The problem at this site on a minor capsid protein from Bacillota was to hold a surface of mixed character, where greasy strand side chains lay among polar groups and a loop carried opposite charges close together. Covering polar atoms costs them their water, so a binder generally has to supply hydrogen-bonding partners as well as a good fit. All structures and outcomes here came from a prediction model, and real binding may differ.

The target sequence: MNIAKDISTLLQSITNNICIDEMQDDGTDNCITVYHSGGNKPQYFFGGTKQIENPSIQVRVRHQNRKDALNWCYKVKNILDGKSNFTINNNNYILVTLSSDILNLGRDNQGRVHYSLNFNIQVTRNN

The starting design, an 83-residue helical minibinder: SRSFLEEFGLLLNEILQKFLESKDLTKKSIEKALKELRKEYKKMKKKVEGDKRALKILKRMARNFLKDIIKLVKSLRENSENQ

A model of the two together, with the target as the first chain:
Amino acid sequence: MNIAKDISTLLQSITNNICIDEMQDDGTDNCITVYHSGGNKPQYFFGGTKQIENPSIQVRVRHQNRKDALNWCYKVKNILDGKSNFTINNNNYILVTLSSDILNLGRDNQGRVHYSLNFNIQVTRNN
Amino acid sequence: SRSFLEEFGLLLNEILQKFLESKDLTKKSIEKALKELRKEYKKMKKKVEGDKRALKILKRMARNFLKDIIKLVKSLRENSENQ
Repeated sequence: MNIAKDISTLLQSITNNICIDEMQDDGTDNCITVYHSGGNKPQYFFGGTKQIENPSIQVRVRHQNRKDALNWCYKVKNILDGKSNFTINNNNYILVTLSSDILNLGRDNQGRVHYSLNFNIQVTRNN
Repeated sequence: SRSFLEEFGLLLNEILQKFLESKDLTKKSIEKALKELRKEYKKMKKKVEGDKRALKILKRMARNFLKDIIKLVKSLRENSENQ
């Protein structure tokens, strides 16, 4: 189960430059990176037939232009916040919600703007 | 409000999984699912009343569910034309 990779496929309409769990300093300047960021304990149903997992992800936007970076952040938010009941790679995503809104992280040593958004996810695996 | 939305999401998931497993998409079964959706949506709308963000998410969840049911019905009708 790779939650960050699955969620990243939903963001391809924003850019093709998407990374998982690692952002290369010498990589493409204008990119989105999706990180696994922990989460809460799984919920177990009595009888053991279905387990609901509660992972979290962080979406990091890196861009040379601040206005474009912020536009990308709003696109991420509009796609993900409240998205529900979809399946990717046999993982059934029940609900994705924004847990931390757009956070300005400043510029890196190459002058690129960074923003982050955090999402909580409720997911189970199909049999 | 988050917990109510999660409860609604679990209910929608349960309804959808029953359809996928049974593949019973008769008119009667669809009408039953839509009645259940409307009933639960009304209950959750009342529970999150006054929280504009939660209401927006609740509406998106319901619309997404209806869209999925419509796609599933279209798919099964197209396959049955070859009988």

The binder began with its first helix against the target's Ile52, Asn92, Ile94 and Gln122. Its third helix lay along the stretch from Asn78 to Ser84 and reached Leu95 and Leu98.

The first round put aspartate in place of Leu12 and leucine in place of Gln17, both on the binder's first helix, and predicted affinity fell sharply. Leu12 had grazed the target's Asn85, and Gln17 its Lys50 and Asn92. The variant had no reliable placement, and such light contacts did little to explain the loss.

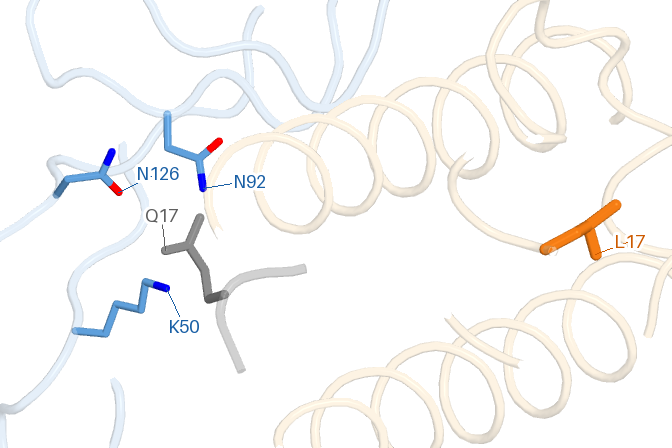
Leucine in place of Gln17, overlaid on the earlier pose near target Lys50, Asn92 and Asn126, with the old side chain gray, the new one orange and target residues blue. Each close-up shows one of several predicted models, with close polar atoms joined by dashes; the text goes by what most predictions agree on, which may be fewer bonds.

With serine in place of Asn13 and methionine in place of Arg53, the modelled interaction became much weaker. Asn13 had hydrogen-bonded to the target's Asn92 and rested on Ile94. Arg53, on the third helix, had formed a salt bridge with target Asp81 and a hydrogen bond to the Leu98 backbone. Methionine can do neither job and serine has less reach, which may be why no dependable pose emerged.

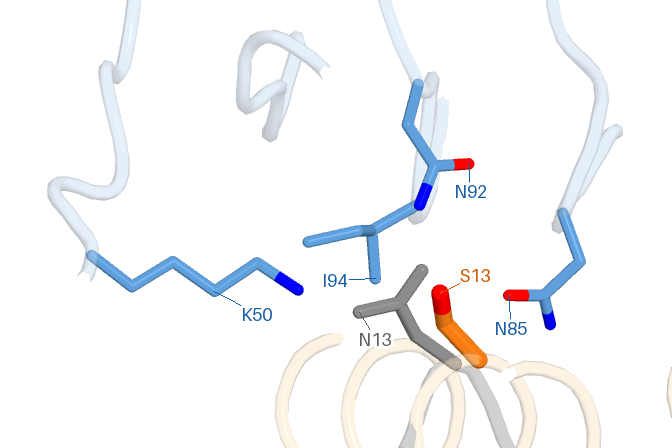
Serine in place of Asn13, overlaid on the earlier pose beside target Asn85, Asn92 and Ile94.

Next came aspartate in place of Glu6 and lysine in place of Gln17, and predicted affinity was far lower. Glu6, early in the first helix, had leaned against the target's Gln122. The model could not settle on a complex; possibly aspartate fell short of that neighbour, or the new lysine was repelled by target Lys50.

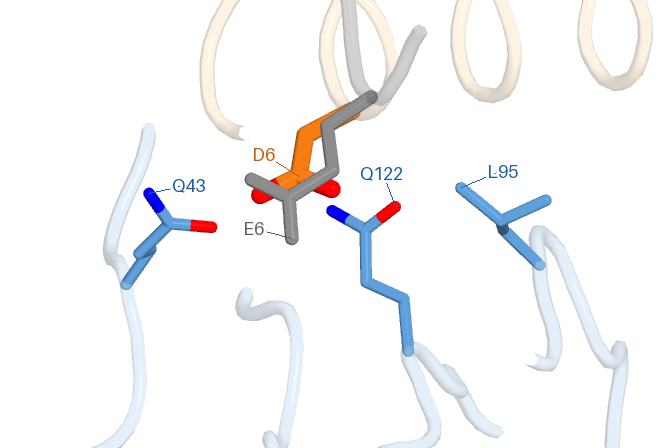
Aspartate in place of Glu6, with target Gln43, Leu95 and Gln122.

Glutamine in place of Glu6, phenylalanine in place of Leu12 and lysine in place of Arg53 together weakened the modelled interaction greatly, leaving the pose uncertain. Lysine kept the positive charge but lacked arginine's broad guanidinium group, which may have been needed to reach both Asp81 and Leu98 on the target. The lost charge near target Gln122 or the added bulk near Asn85 could equally have mattered.

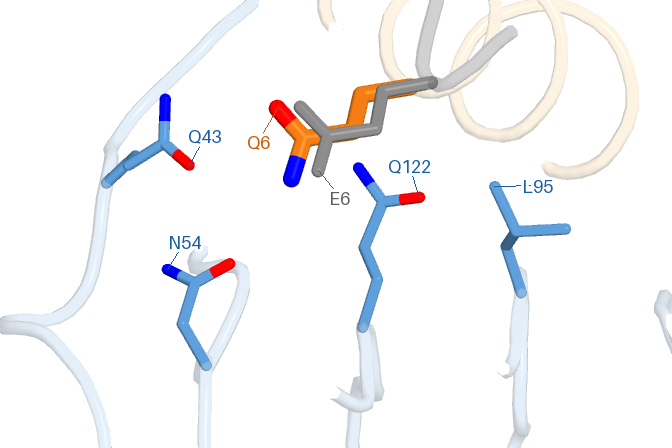
Glutamine in place of Glu6, with target Gln43, Asn54, Leu95 and Gln122.

Round five tried phenylalanine in place of Leu10 and asparagine in place of Arg60. Predicted affinity fell. Leu10 had nestled against the target's Ile52 and Gln122. Arg60, on the third helix, had hydrogen-bonded to the backbone of target Asn78, Ile79 and Asp81, where a helix ends, and lain over Gly82 and Lys83 despite the latter's like charge. The variant was not placed with confidence, and asparagine was probably too short to span those backbone groups.

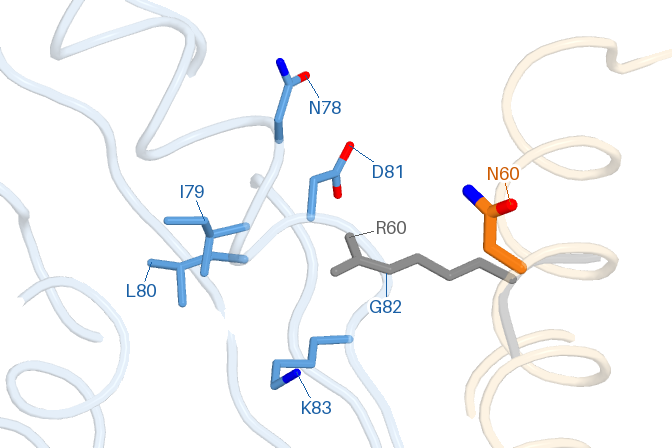
Asparagine in place of Arg60, overlaid on the earlier pose by target Asn78 through Lys83.

When the changes were glutamine in place of Leu10 and tyrosine in place of Arg60, predicted affinity dropped steeply. No trustworthy pose remained. Glutamine would have brought a polar group against the target's greasy Ile52, while tyrosine's hydroxyl seemed a poor substitute for arginine's fan of hydrogen-bond donors.

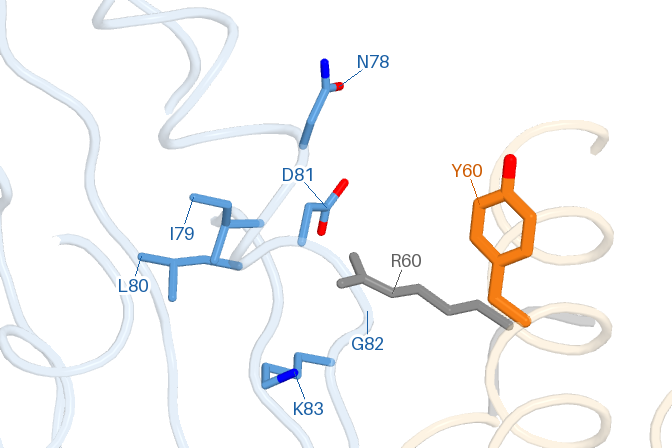
Tyrosine in place of Arg60, overlaid on the earlier pose by target Asn78 through Lys83.

Alanine in place of Leu10, serine in place of Asn13 and valine in place of Ile57 gave a weaker modelled interaction. Ile57, on the third helix, had covered the target's Gly82, a residue whose lack of a side chain lets a partner approach closely. Each change shortened a contacting side chain, so thinner coverage of target Ile52, Ile94 and Gly82 may explain the unsettled pose.

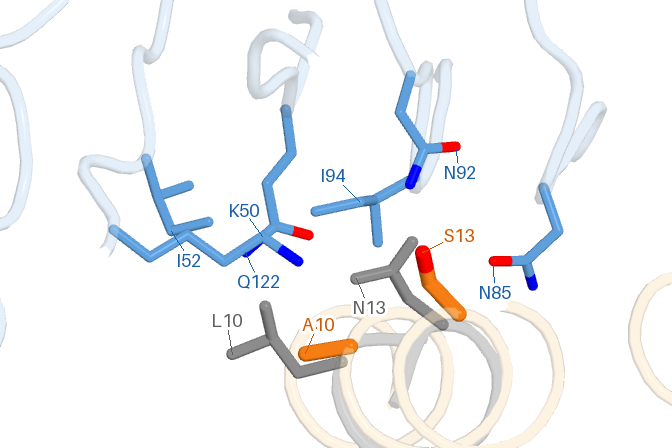
Alanine in place of Leu10 and serine in place of Asn13, overlaid on the earlier pose near target Ile52, Asn92, Ile94 and Gln122.

Round eight brought glutamine in place of Leu12 and histidine in place of Asn13, and predicted affinity rose. Where leucine had only brushed the target's Asn85, glutamine hydrogen-bonded to it. Histidine gave up the hydrogen bond to target Asn92 but lay against both Asn92 and Ile94. An amide paired with an amide, and a polar ring on a partly greasy patch, both made chemical sense, though their shares could not be separated. This design became the running best.

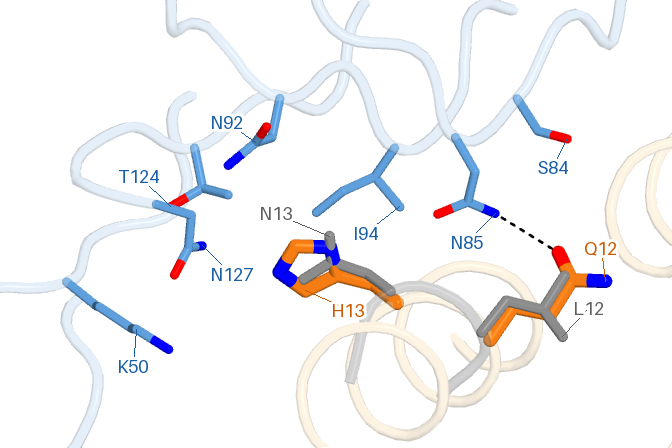
Glutamine in place of Leu12 and histidine in place of Asn13, with target Asn85, Asn92, Ile94 and Thr124.

On that background, glutamate in place of Arg53 and phenylalanine in place of Ile57 made the modelled interaction far weaker. The complex was poorly defined. Glutamate would have faced the target's Asp81 with a like charge where a salt bridge had been, and the aromatic ring may have crowded Gly82.

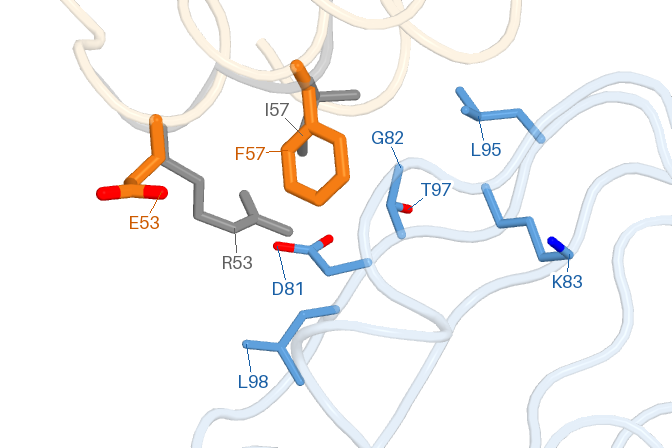
Glutamate in place of Arg53 and phenylalanine in place of Ile57, overlaid on the earlier pose near target Asp81, Gly82 and Leu98.

Predicted affinity was also much lower with arginine in place of Glu6 and methionine in place of Ile57. These reversed the charge beside the target's Gln122 and set a flexible chain over Gly82 where a branched one had been. Either might have disturbed the fit, but without a credible pose the cause stayed open.

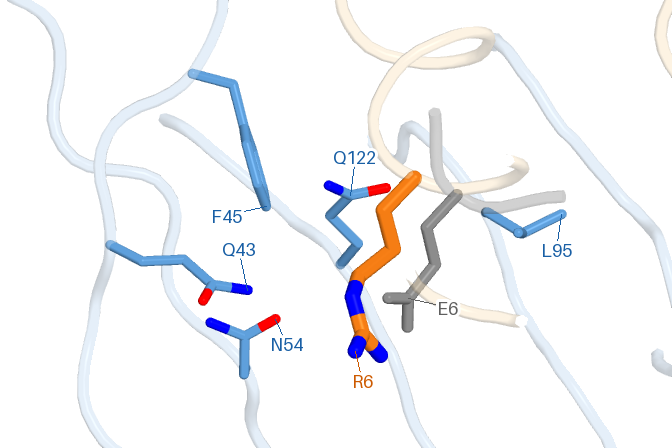
Arginine in place of Glu6, with target Gln43, Phe45, Leu95 and Gln122.

The following round, phenylalanine in place of Leu5 and alanine in place of Gly9, produced a large fall in predicted affinity. On the first helix, Leu5 had just reached the target's Leu95, and Gly9 had skimmed Asn85 and Ile94. The model found no convincing arrangement, perhaps because the helix sat too close to the strands to accept extra bulk.

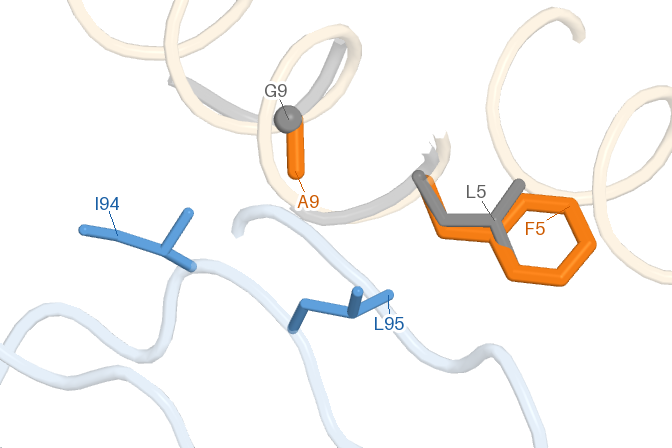
Phenylalanine in place of Leu5 and alanine in place of Gly9, with target Ile94 and Leu95.

With alanine in place of both Leu5 and Leu10, the modelled interaction weakened severely and the binder's position became doubtful. In the running best, Leu10 had pressed against the target's Phe45 and Ile52, and a methyl group would probably have left them uncovered. Since larger and smaller residues had now fared poorly at both positions, leucine's size may have suited each, although other changes always came along.

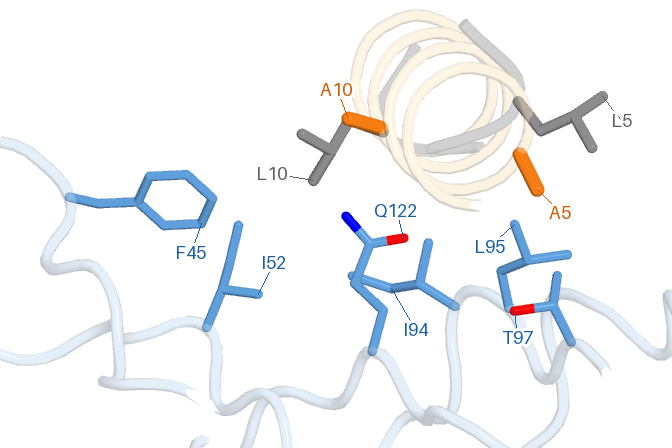
Alanine in place of Leu5 and Leu10, overlaid on the earlier pose near target Phe45, Ile52 and Leu95.

Round thirteen combined asparagine in place of Gln12, aspartate in place of Glu21 and arginine in place of Lys56, and predicted affinity was lower. Asparagine, a carbon shorter, lost the hydrogen bond to the target's Asn85 and merely grazed it. The binder's Asn64 also lost its bond to the target's Ser84 backbone. Position 21, on the first helix, made no lasting contact either way. Arg56, on the third, gained a salt bridge to target Asp81, which apparently did not offset the losses.

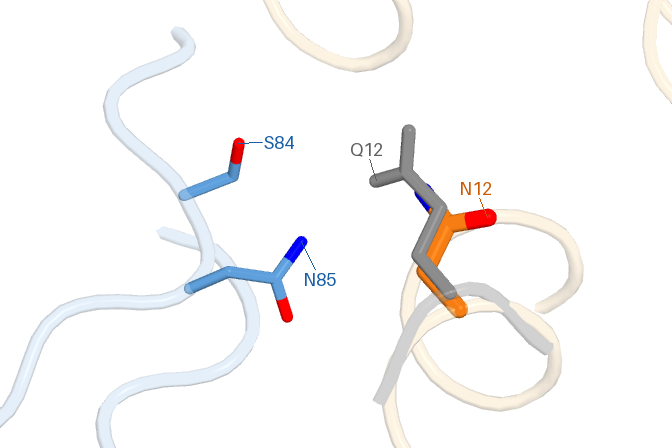
Asparagine in place of Gln12, with target Ser84 and Asn85.

Phenylalanine in place of Leu5, proline in place of Glu21 and phenylalanine in place of Met61 sent predicted affinity far down. Met61, on the third helix, had fitted against the target's Ser84 and Leu95. No firm pose was found. Rigid rings may have been awkward around target Leu95, and proline could have distorted the first helix without touching the target.

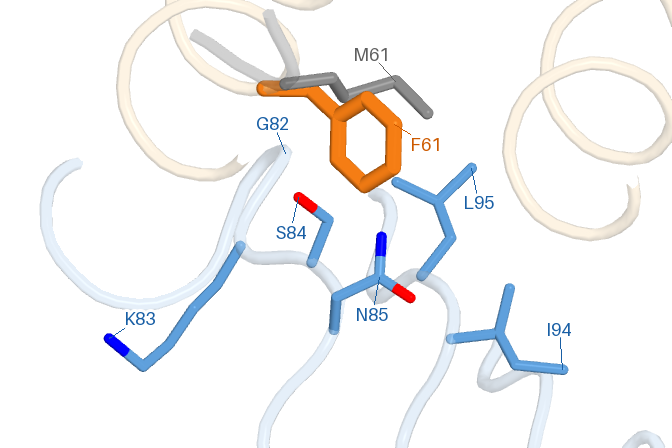
Phenylalanine in place of Met61, overlaid on the earlier pose near target Ser84, Ile94 and Leu95.

Then came proline in place of Glu21, glutamate in place of Arg60 and tyrosine in place of Asn64, with a much weaker modelled interaction. Asn64, on the third helix, had hydrogen-bonded to the backbone and side chain of the target's Ser84. The pose was unresolved, but glutamate could not have donated hydrogen bonds to backbone carbonyls as arginine presumably had, even if its charge suited target Lys83.

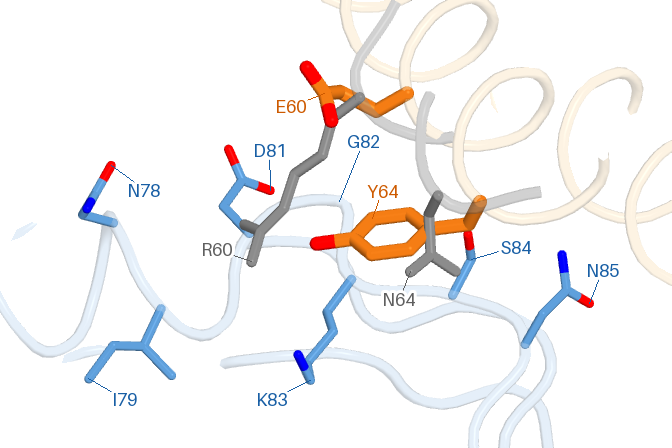
Glutamate in place of Arg60 and tyrosine in place of Asn64, with target Asn78, Ile79 and Asp81 through Asn85.

With asparagine in place of Glu14 and aspartate in place of Asn64, the modelled interaction grew stronger. Position 14, on the first helix, had no stable contact before or after, and Asp64 lost the hydrogen bonds to the target's Ser84. Elsewhere, the backbone of binder His13 gained one to target Asn85. That suggested a small shift in seating, but the contacts did not really explain the gain. Both changes were carried into the running best.

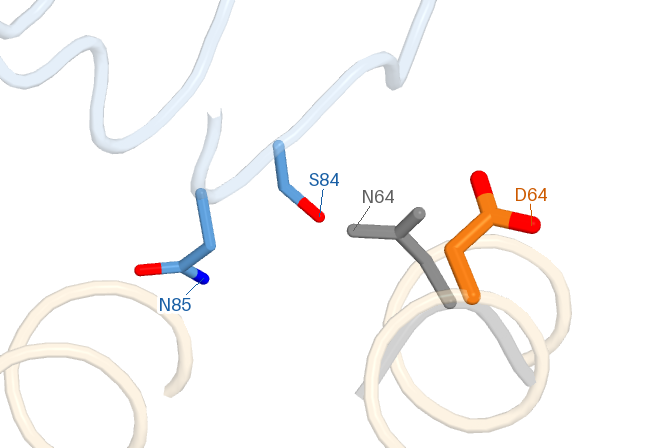
Aspartate in place of Asn64, with target Ser84 and Asn85.

Round seventeen introduced leucine in place of Arg2, histidine in place of Gly50 and alanine in place of Asp68, and predicted affinity was higher. At the start of the first helix, Arg2 had rested on the target's Asn120, whereas leucine only brushed Thr97. Binder position 50, in a loop, made no steady contact, and position 68, on the third helix, still just grazed target Asn85. The gains lay elsewhere: binder Gln12 and Leu16 closed against Asn85, and Asp64 hydrogen-bonded to the Ser84 backbone, although the His13 backbone bond disappeared. Removing a charge near Asn85 may have allowed a closer fit. All three changes joined the running best.

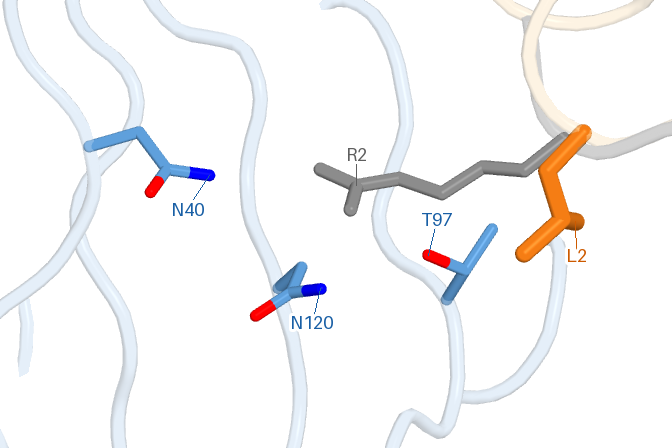
Leucine in place of Arg2, with target Asn40, Thr97 and Asn120.

Aspartate in place of Glu6 and asparagine in place of Ile57 lowered predicted affinity greatly. The model lost confidence in the placement. Aspartate may have been too short for the target's Gln122, and asparagine too polar a cover for Gly82.

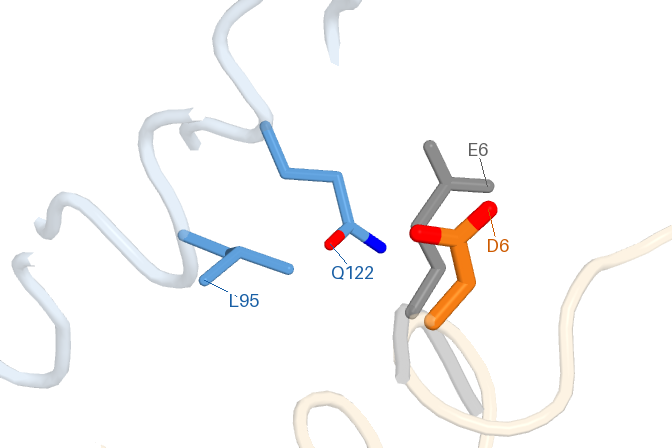
Aspartate in place of Glu6, overlaid on the earlier pose near target Leu95 and Gln122.

The best design overall came from round seventeen, with a confidently modelled interface and a predicted affinity far above that of the start. It carried Leu2, Gln12, His13, Asn14, His50, Asp64 and Ala68 as its changes.

Its sequence: SLSFLEEFGLLQHNILQKFLESKDLTKKSIEKALKELRKEYKKMKKKVEHDKRALKILKRMARDFLKAIIKLVKSLRENSENQ

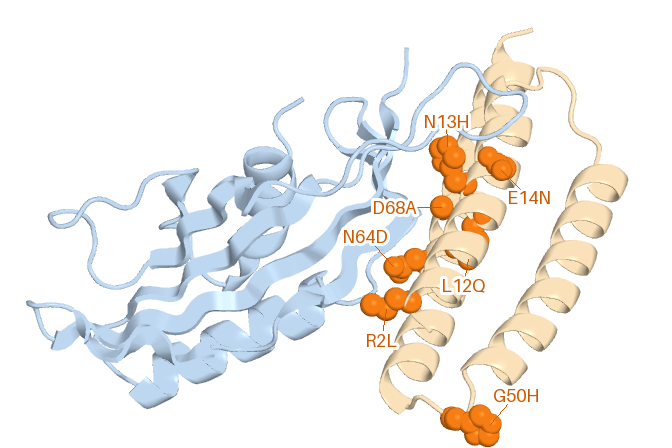
The whole final complex, with the target pale blue, the binder pale orange and side chains that differ from the start as orange spheres.

No round isolated a single change, so the preferences are inferences. On the binder's third helix, the predictions favored arginine at 53 for the target's Asp81 and Leu98 backbone, and arginine at 60 for the backbone of Asn78, Ile79 and Asp81. They also favored branched isoleucine at 57 over target Gly82, flexible methionine at 61 against Leu95, and a short polar residue at 64 beside Ser84.

On the first helix, they favored glutamate at 6 against the target's Gln122 and leucine at 10 on Ile52. Glutamine at 12 had the reach to bond to target Asn85, with leucine at 16 alongside. Histidine at 13 covered target Asn92, Ile94 and Thr124, and glutamine at 17 bonded to Lys50. The predictions counted against replacing either arginine, shortening the side chains at 6, 10 or 12, adding bulk at 5, 9, 57 or 61, and putting proline in the first helix.